# A nanobody against a RimI-like acetylase

A loop leucine stands out at this binding site, with several nanobody side chains gathered around it. It belongs to the target, a ribosomal protein S18 acetylase RimI-like enzyme from Bacillales, possibly represented here by a single domain.

Target sequence: MEEVRIVNDLTDVDWEELQSLFHAVGWDRPSAEKLKIAFTSSYLVSLAYLDGKLIGCGRVISDGQFYGSIYDVIVHPLYQGNKIGKKVMDNILHKMSDIPFIHLTATHGKEGFYNKLGLRKHKTAMARYLDANKEKEYLE

Starting nanobody: QVQLVESGGGLVQAGGSLRLSCAASGFTLSKYEAYWYRQAPGKEREWVAAIDEDGSRTEYADSVKGRFTISRDNAKNTVYLQMNSLKPEDTAVYYCYVVDSSRYWGQGTQVTVSA

Computed backbone of the complex, before any changes:
């Protein structure tokens, strides 16, 4: 019986495999090189493996003191029944337990998932997108 | 040299069925996971269904669960999408996609569902 392993370092990351994970969820623009830069620059990474296959990830941008922003919480489409998103988020929230403010922006329909993890809608969040389609989709 | 060619799209009444095919050439499809995506006018491309290399694991977007079935015939180097109980909301260009370190998309096939 195989269990999900959570890894918090980049030592053995296959960057092409990470790119394939992004591609699997329809994010078809990131190059492996840009993903390497982004993940290497992150304060915290959470990588989920099942039987040696990368099946989920998440990353945090933070000063390590006051603020953290969670990005790229991704679950491989073929592995939806393994609670991968929860495992990644539990790992992140545990490691960030002494940071006073953690936030993210949820994609449509995922608010309930994050609510169950203790995150609530922020009353005064402000955002800007350069992409007009995302502006229309997510901003008032 | 590598090609994915979708076929089987068309115009269909709501409640009808279509079967899409994606034929691969220039590589062995059985080595890779395969996916169907769709894109309606003015919307981002969205995932529809996925199948692993030997067909033993499949998954579907919530909006199509119970109506669509992905399958593969590795001997014919082809992936299929059986679409039943079609709704006007299913109208889109459907794309076949193979996931490896290189991105391979087909040209797409139009599906139009009339009320």
């Amino acid at each position: 019986m195989e269990e999900v392993r959570i890894v918090n370092d980049l030592t053995d990351v296959d960057w092409e495999e990470l790119q394939s994970l992004f591609h699997a969820v329809g994010w078809d623009r990131p190059s492996a090189e840009k993903l390497k830069i982004a993940f290497t620059s992150s304060y915290l990474v959470s990588l989920a493996y099942l039987d040696g296959k990368l099946i989920g990830c998440g990353r945090v941008i933070s000063d390590g003191q006051f603020y953290g922003s969670i990005y790229d919480v991704i679950v491989h489409p073929l592995y939806q029944g393994n609670k991968i998103g929860k495992k990644v988020m539990d790992n992140i929230l545990h490691k960030m337990s002494d940071i006073p403010f953690i936030h993210l922006t949820a994609t449509h329909g995922k608010e309930g998932f994050y609510n169950k993890l203790g995150l609530r809608k922020h009353k005064t969040a402000m955002a800007r997108y350069l992409d007009a389609n995302k502006e229309k989709e997510y901003l008032e | 040299q590598v090609q994915l060619v979708e076929s089987g799209g068309g115009l269909v009444q709501a409640g009808g069925s279509l079967r899409l095919s994606c034929a691969a050439s220039g590589f062995t499809l059985s080595k890779y996971e395969a996916y169907w995506y769709r894109q309606a006018p003015g919307k981002e491309r969205e995932w529809v269904a996925a199948i692993d290399e030997d067909g033993s694991r499949t998954e579907y977007a919530d909006s199509v669960k119970g109506r669509f079935t992905i399958s593969r015939d590795n001997a014919k180097n082809t992936v299929y999408l059986q679409m039943n109980s079609l709704k006007p909301e299913d109208t889109a260009v459907y794309y076949c996609y193979v996931v490896d370190s290189s991105r391979y998309w087909g040209q797409g096939t139009q599906v139009t569902v009339s009320a």

Numbering runs sequentially along each chain, without an antibody scheme. All structures are computed, and each outcome reflects how a prediction rates the interface, with nothing measured.

The leucine is target L78, in the loop from H76 to G81. Nearby, a target helix presents E16, S20, H23 and A24. Each design modifies the current lead, the best sequence so far, and replaces it only by scoring above it.

## CDR2 and CDR3 across the loop and helix

Q: What does D52W + S101K, spanning CDR2 and CDR3, do to the starting nanobody?

A: Predicted binding is greatly reduced. Binder D52 originally grazes target L78, and binder S101 rests against target E16. The variant cannot be placed reliably, so its contacts are unknown. Tryptophan may be too bulky beside the loop, but the two substitutions cannot be judged separately.

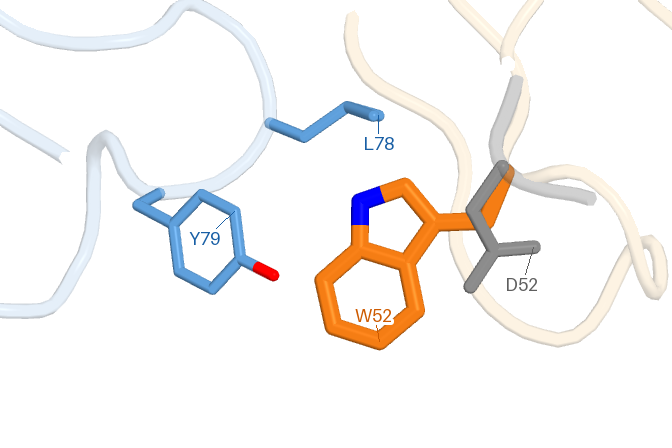
D52W, overlaid on the earlier pose near target L78 and Y79, with the old side chain gray, the new one orange and target residues blue. Only one of the repeated predictions is pictured each time, with dashes for its possible hydrogen bonds; the discussion ignores those that don't recur across predictions.

Q: How does T58V in CDR2 fare?

A: It scores about level with the current lead. Valine swaps threonine's hydroxyl for a methyl, and both only brush target L78. Binder E44 picks up packing against target E137, with no evident benefit.

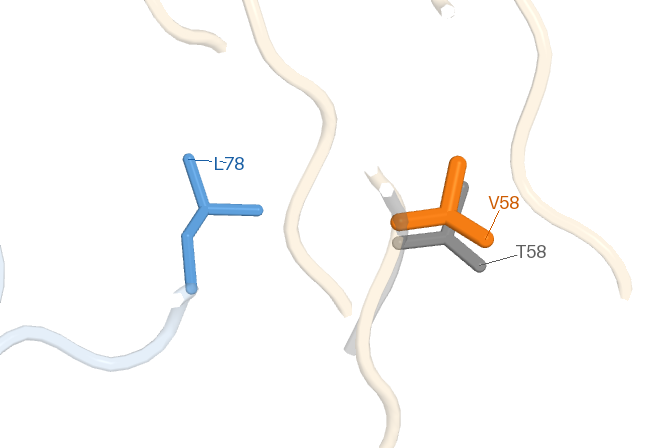
T58V beside target L78.

Q: What follows from D100Q in CDR3?

A: Predicted binding is essentially unchanged. Both residues hydrogen-bond to target S20 through their backbone, which probably explains why the side chain can lose its charge. Small contact gains elsewhere accompany binder Y37 losing touch with target G26.

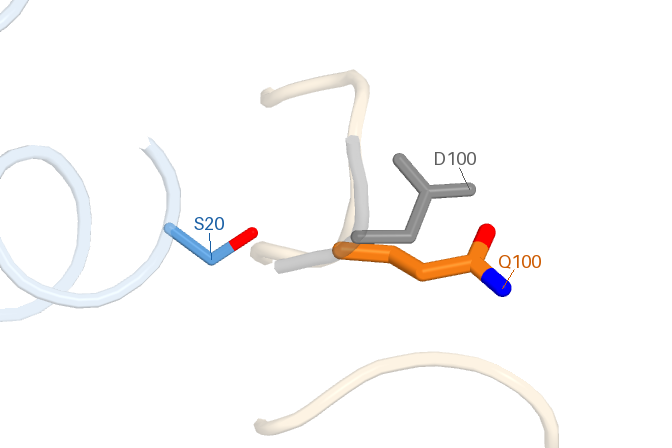
D100Q beside target S20.

Q: What happens with R103Y, further along CDR3?

A: The design scores much like the current lead. Binder R103 lies against target H23 and D28, forming a salt bridge with D28 and a hydrogen bond to its backbone. Tyrosine keeps only the packing, so those polar bonds seem dispensable.

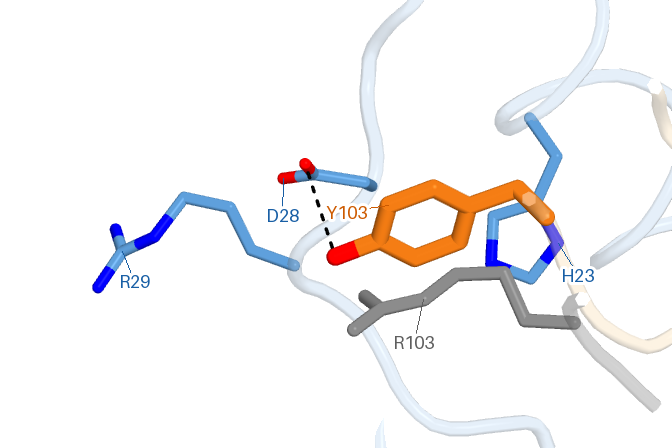
R103Y with target H23, D28 and R29.

Q: And R103D at the same position?

A: This design scores far below the current lead and has no dependable pose. Aspartate is short and would bring a negative charge toward target D28. Since neutral tyrosine is tolerated, repulsion or lost packing is a likelier cause than the missing salt bridge.

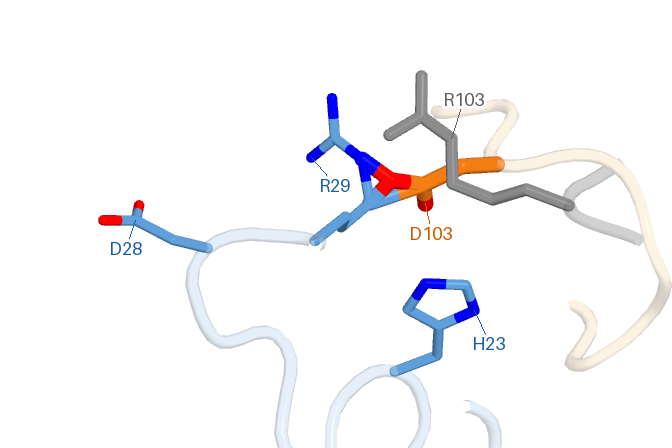
R103D with target H23, D28 and R29.

## Around the L78 loop and the neighbouring helix

Q: What is the effect of D52H in CDR2?

A: Predicted binding is reduced. The aspartate makes only glancing contact with target L78, and the histidine variant yields no trustworthy pose. Together with the tryptophan design, this suggests that rings fit poorly here.

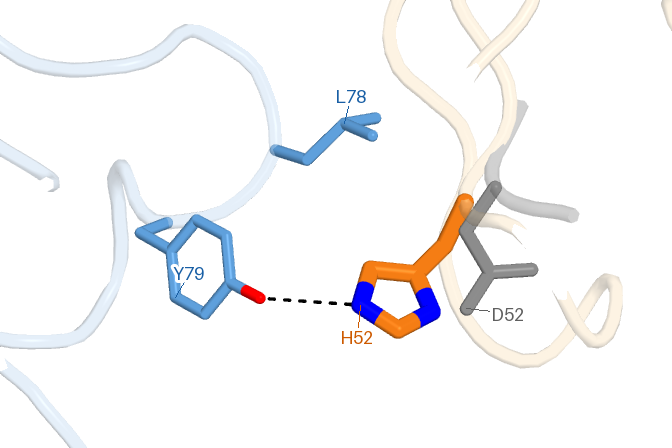
D52H near target L78 and Y79.

Q: How does Y35I + D52N, in CDR1 and CDR2, compare?

A: It scores above the current lead, and both substitutions are carried forward. Binder I35 packs against target A24 and P77, as tyrosine did, while binder N52 still just reaches target L78. Binder Y37 gains packing on target A24, and binder V99 loses it on target S20.

A compact hydrophobic side chain may suit the nonpolar alanine and proline, while asparagine removes a charge without adding bulk. Neither substitution is tested alone, so the credit stays with the pair.

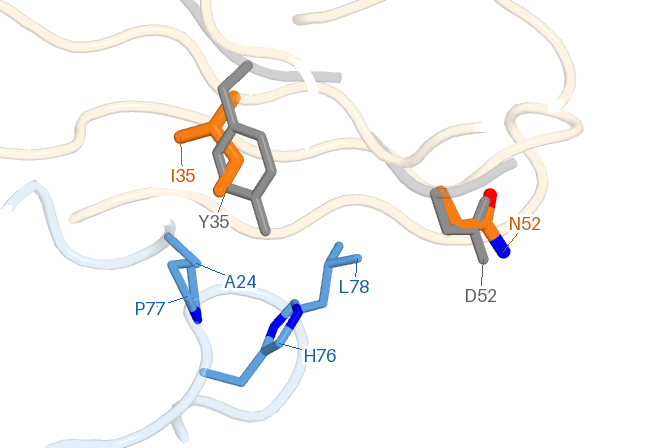
Y35I + D52N with target A24, H76, P77 and L78.

Q: What does S101N in CDR3 do?

A: Predicted binding stays about the same. Asparagine keeps serine's contact with target E16 and adds a hydrogen bond to target S20. Binder R57 also gains one to the backbone of target L78. Extra hydrogen bonds do not necessarily improve the prediction.

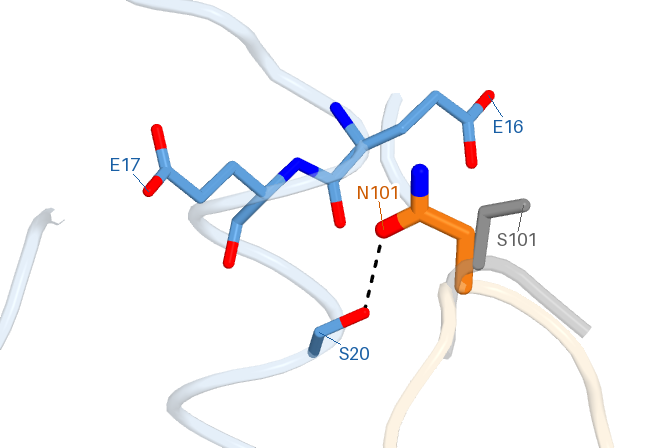
S101N with target E16, E17 and S20.

Q: Where does E59D in CDR2 land?

A: Far below the current lead. Binder E59 packs against target L78, whereas the aspartate variant has no reliable placement. The charge is the same but the side chain is one methylene shorter, so glutamate's reach and nonpolar stem probably matter.

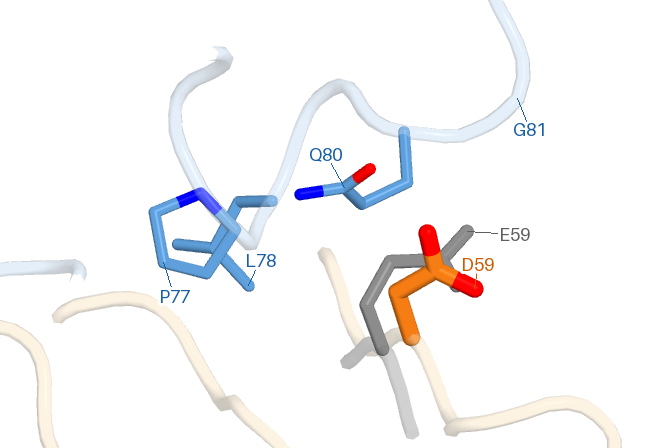
E59D with target P77, L78, Q80 and G81.

Q: What about I51V, also in CDR2?

A: Predicted binding is practically unchanged. Isoleucine and valine both merely skim target L78, so the lost carbon appears to contribute little to the interface.

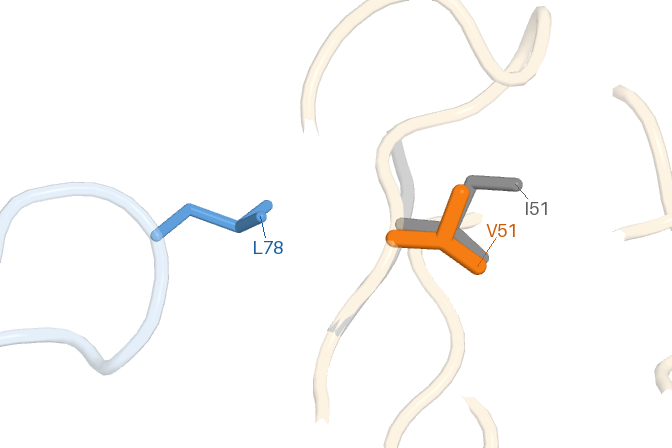
I51V beside target L78.

## The base of CDR3, facing H23 and D28

Q: How does Y97R, at the start of CDR3, perform?

A: Predicted binding is improved, and this becomes the current lead. Binder Y97 packs against target H23 and hydrogen-bonds to it. Arginine trades those contacts for a salt bridge with target D28, to which binder W105 now also hydrogen-bonds. The gain could come from the charge pairing, from removing the ring, or both.

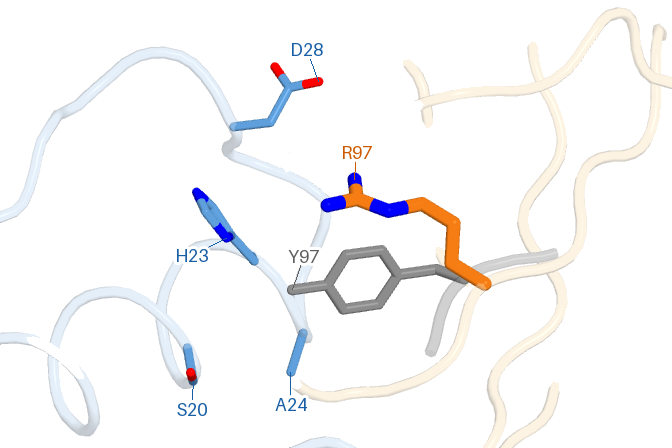
Y97R with target S20, H23, A24 and D28.

Q: What comes of R97G at that position?

A: It scores above the current lead, and glycine is carried forward. The salt bridge and binder W105's hydrogen bond to target D28 both disappear, while binder S101 packs against target E16 again. Glycine has no persistent target contact, so the contacts do not readily explain the gain. Extra room or backbone flexibility may help.

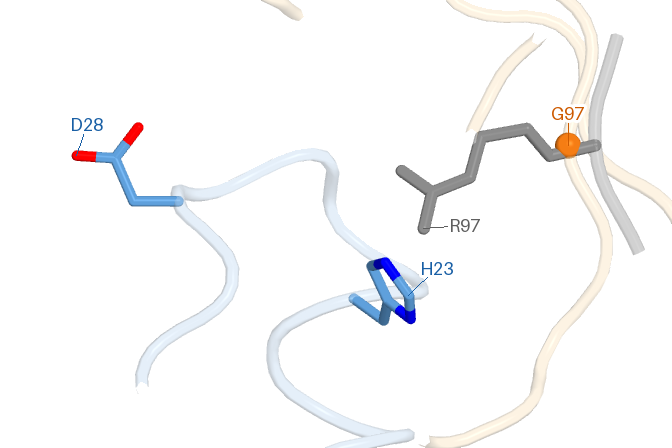
R97G near target H23 and D28.

Q: What does G97R + R103P, at either end of CDR3, produce?

A: A design roughly tied with the current lead, so G97 and R103 stay. Binder R97 restores the salt bridge to target D28 and hydrogen-bonds to the backbone of target H23. Binder W105 regains its bond to D28, and binder S101 leaves target E16.

By now binder R103 only grazes target H23, and proline lightly touches H23 and D28. Proline might offset a cost of arginine at position 97, but it is never tested alone.

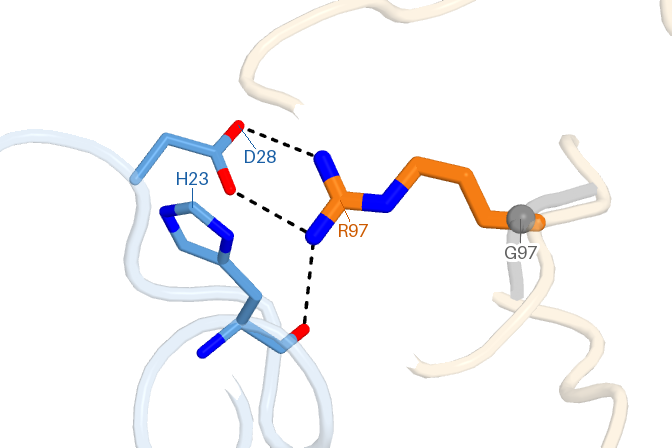
G97R near target H23 and D28.

## CDR2 against P77 and L78

Q: What results from T58Y in CDR2?

A: Predicted binding is about unchanged. Tyrosine, like threonine and valine, makes marginal contact with target L78, although binder R57 now packs against that leucine. Position 58 probably has room to spare.

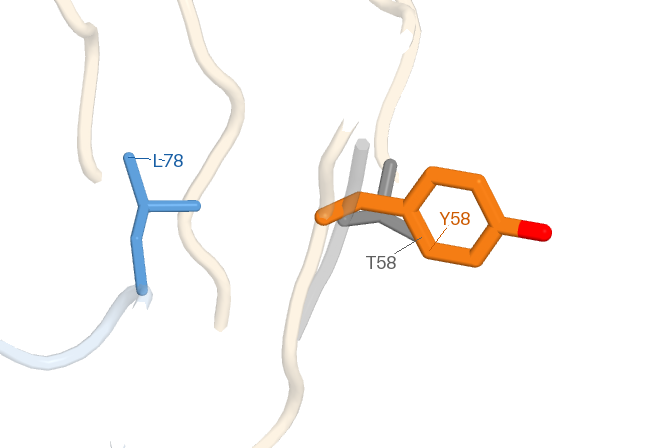
T58Y beside target L78.

Q: How does A50V in CDR2 turn out?

A: It scores far below the current lead. Binder A50 sits against target L78, and valine touches P77 as well. Binder R103 gains packing on target H23, but binder I35 loses target P77 and binder E44 loses a hydrogen bond to target Y138. The branched side chain plausibly crowds the loop and shifts the fit.

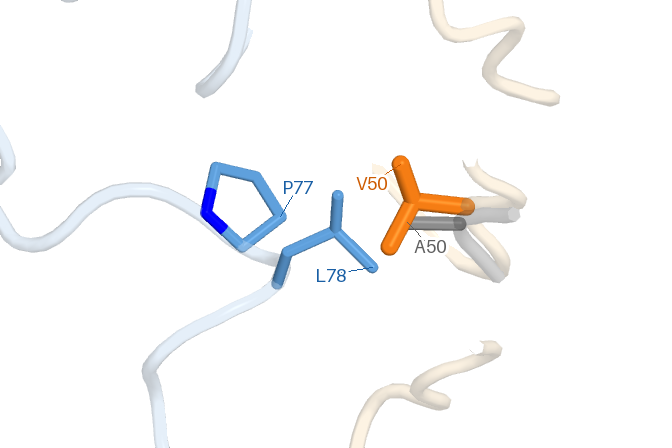
A50V with target P77 and L78.

## The whole interface

The best design carries Y35I + D52N + Y97G. It scores far above the starting nanobody, and its interface is predicted with moderate confidence.

Final nanobody: QVQLVESGGGLVQAGGSLRLSCAASGFTLSKYEAIWYRQAPGKEREWVAAINEDGSRTEYADSVKGRFTISRDNAKNTVYLQMNSLKPEDTAVYYCGVVDSSRYWGQGTQVTVSA

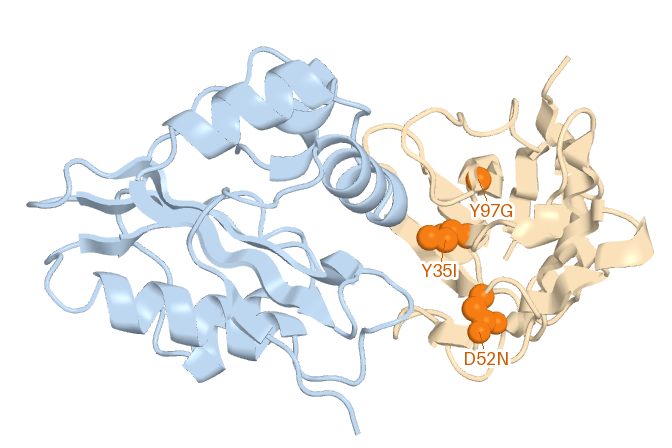
The final complex, with the target pale blue, the binder pale orange and side chains that differ from the start as orange spheres.

The predictions favor a close fit around target P77 and L78, with small alanine at binder position 50 and the longer acid, glutamate, at 59. Isoleucine at 35 and asparagine at 52 are favored as a pair. Near target H23, glycine is the preferred single choice at binder position 97, ahead of arginine and then tyrosine.

Several untested binder residues also carry the modelled interface. E33 forms a salt bridge with target K53, and W47 covers target V25, P77 and Q80. Y37 hydrogen-bonds to the backbone of target H23 and A24, while K43 and E44 meet the target helix bearing E137 and Y138.

Binder positions 51, 58 and 100 accept the substitutions tried, and 101 accepts asparagine. The predictions argue against extra bulk at 50, rings at 52, a shorter acid at 59, and aspartate at 103, near target D28.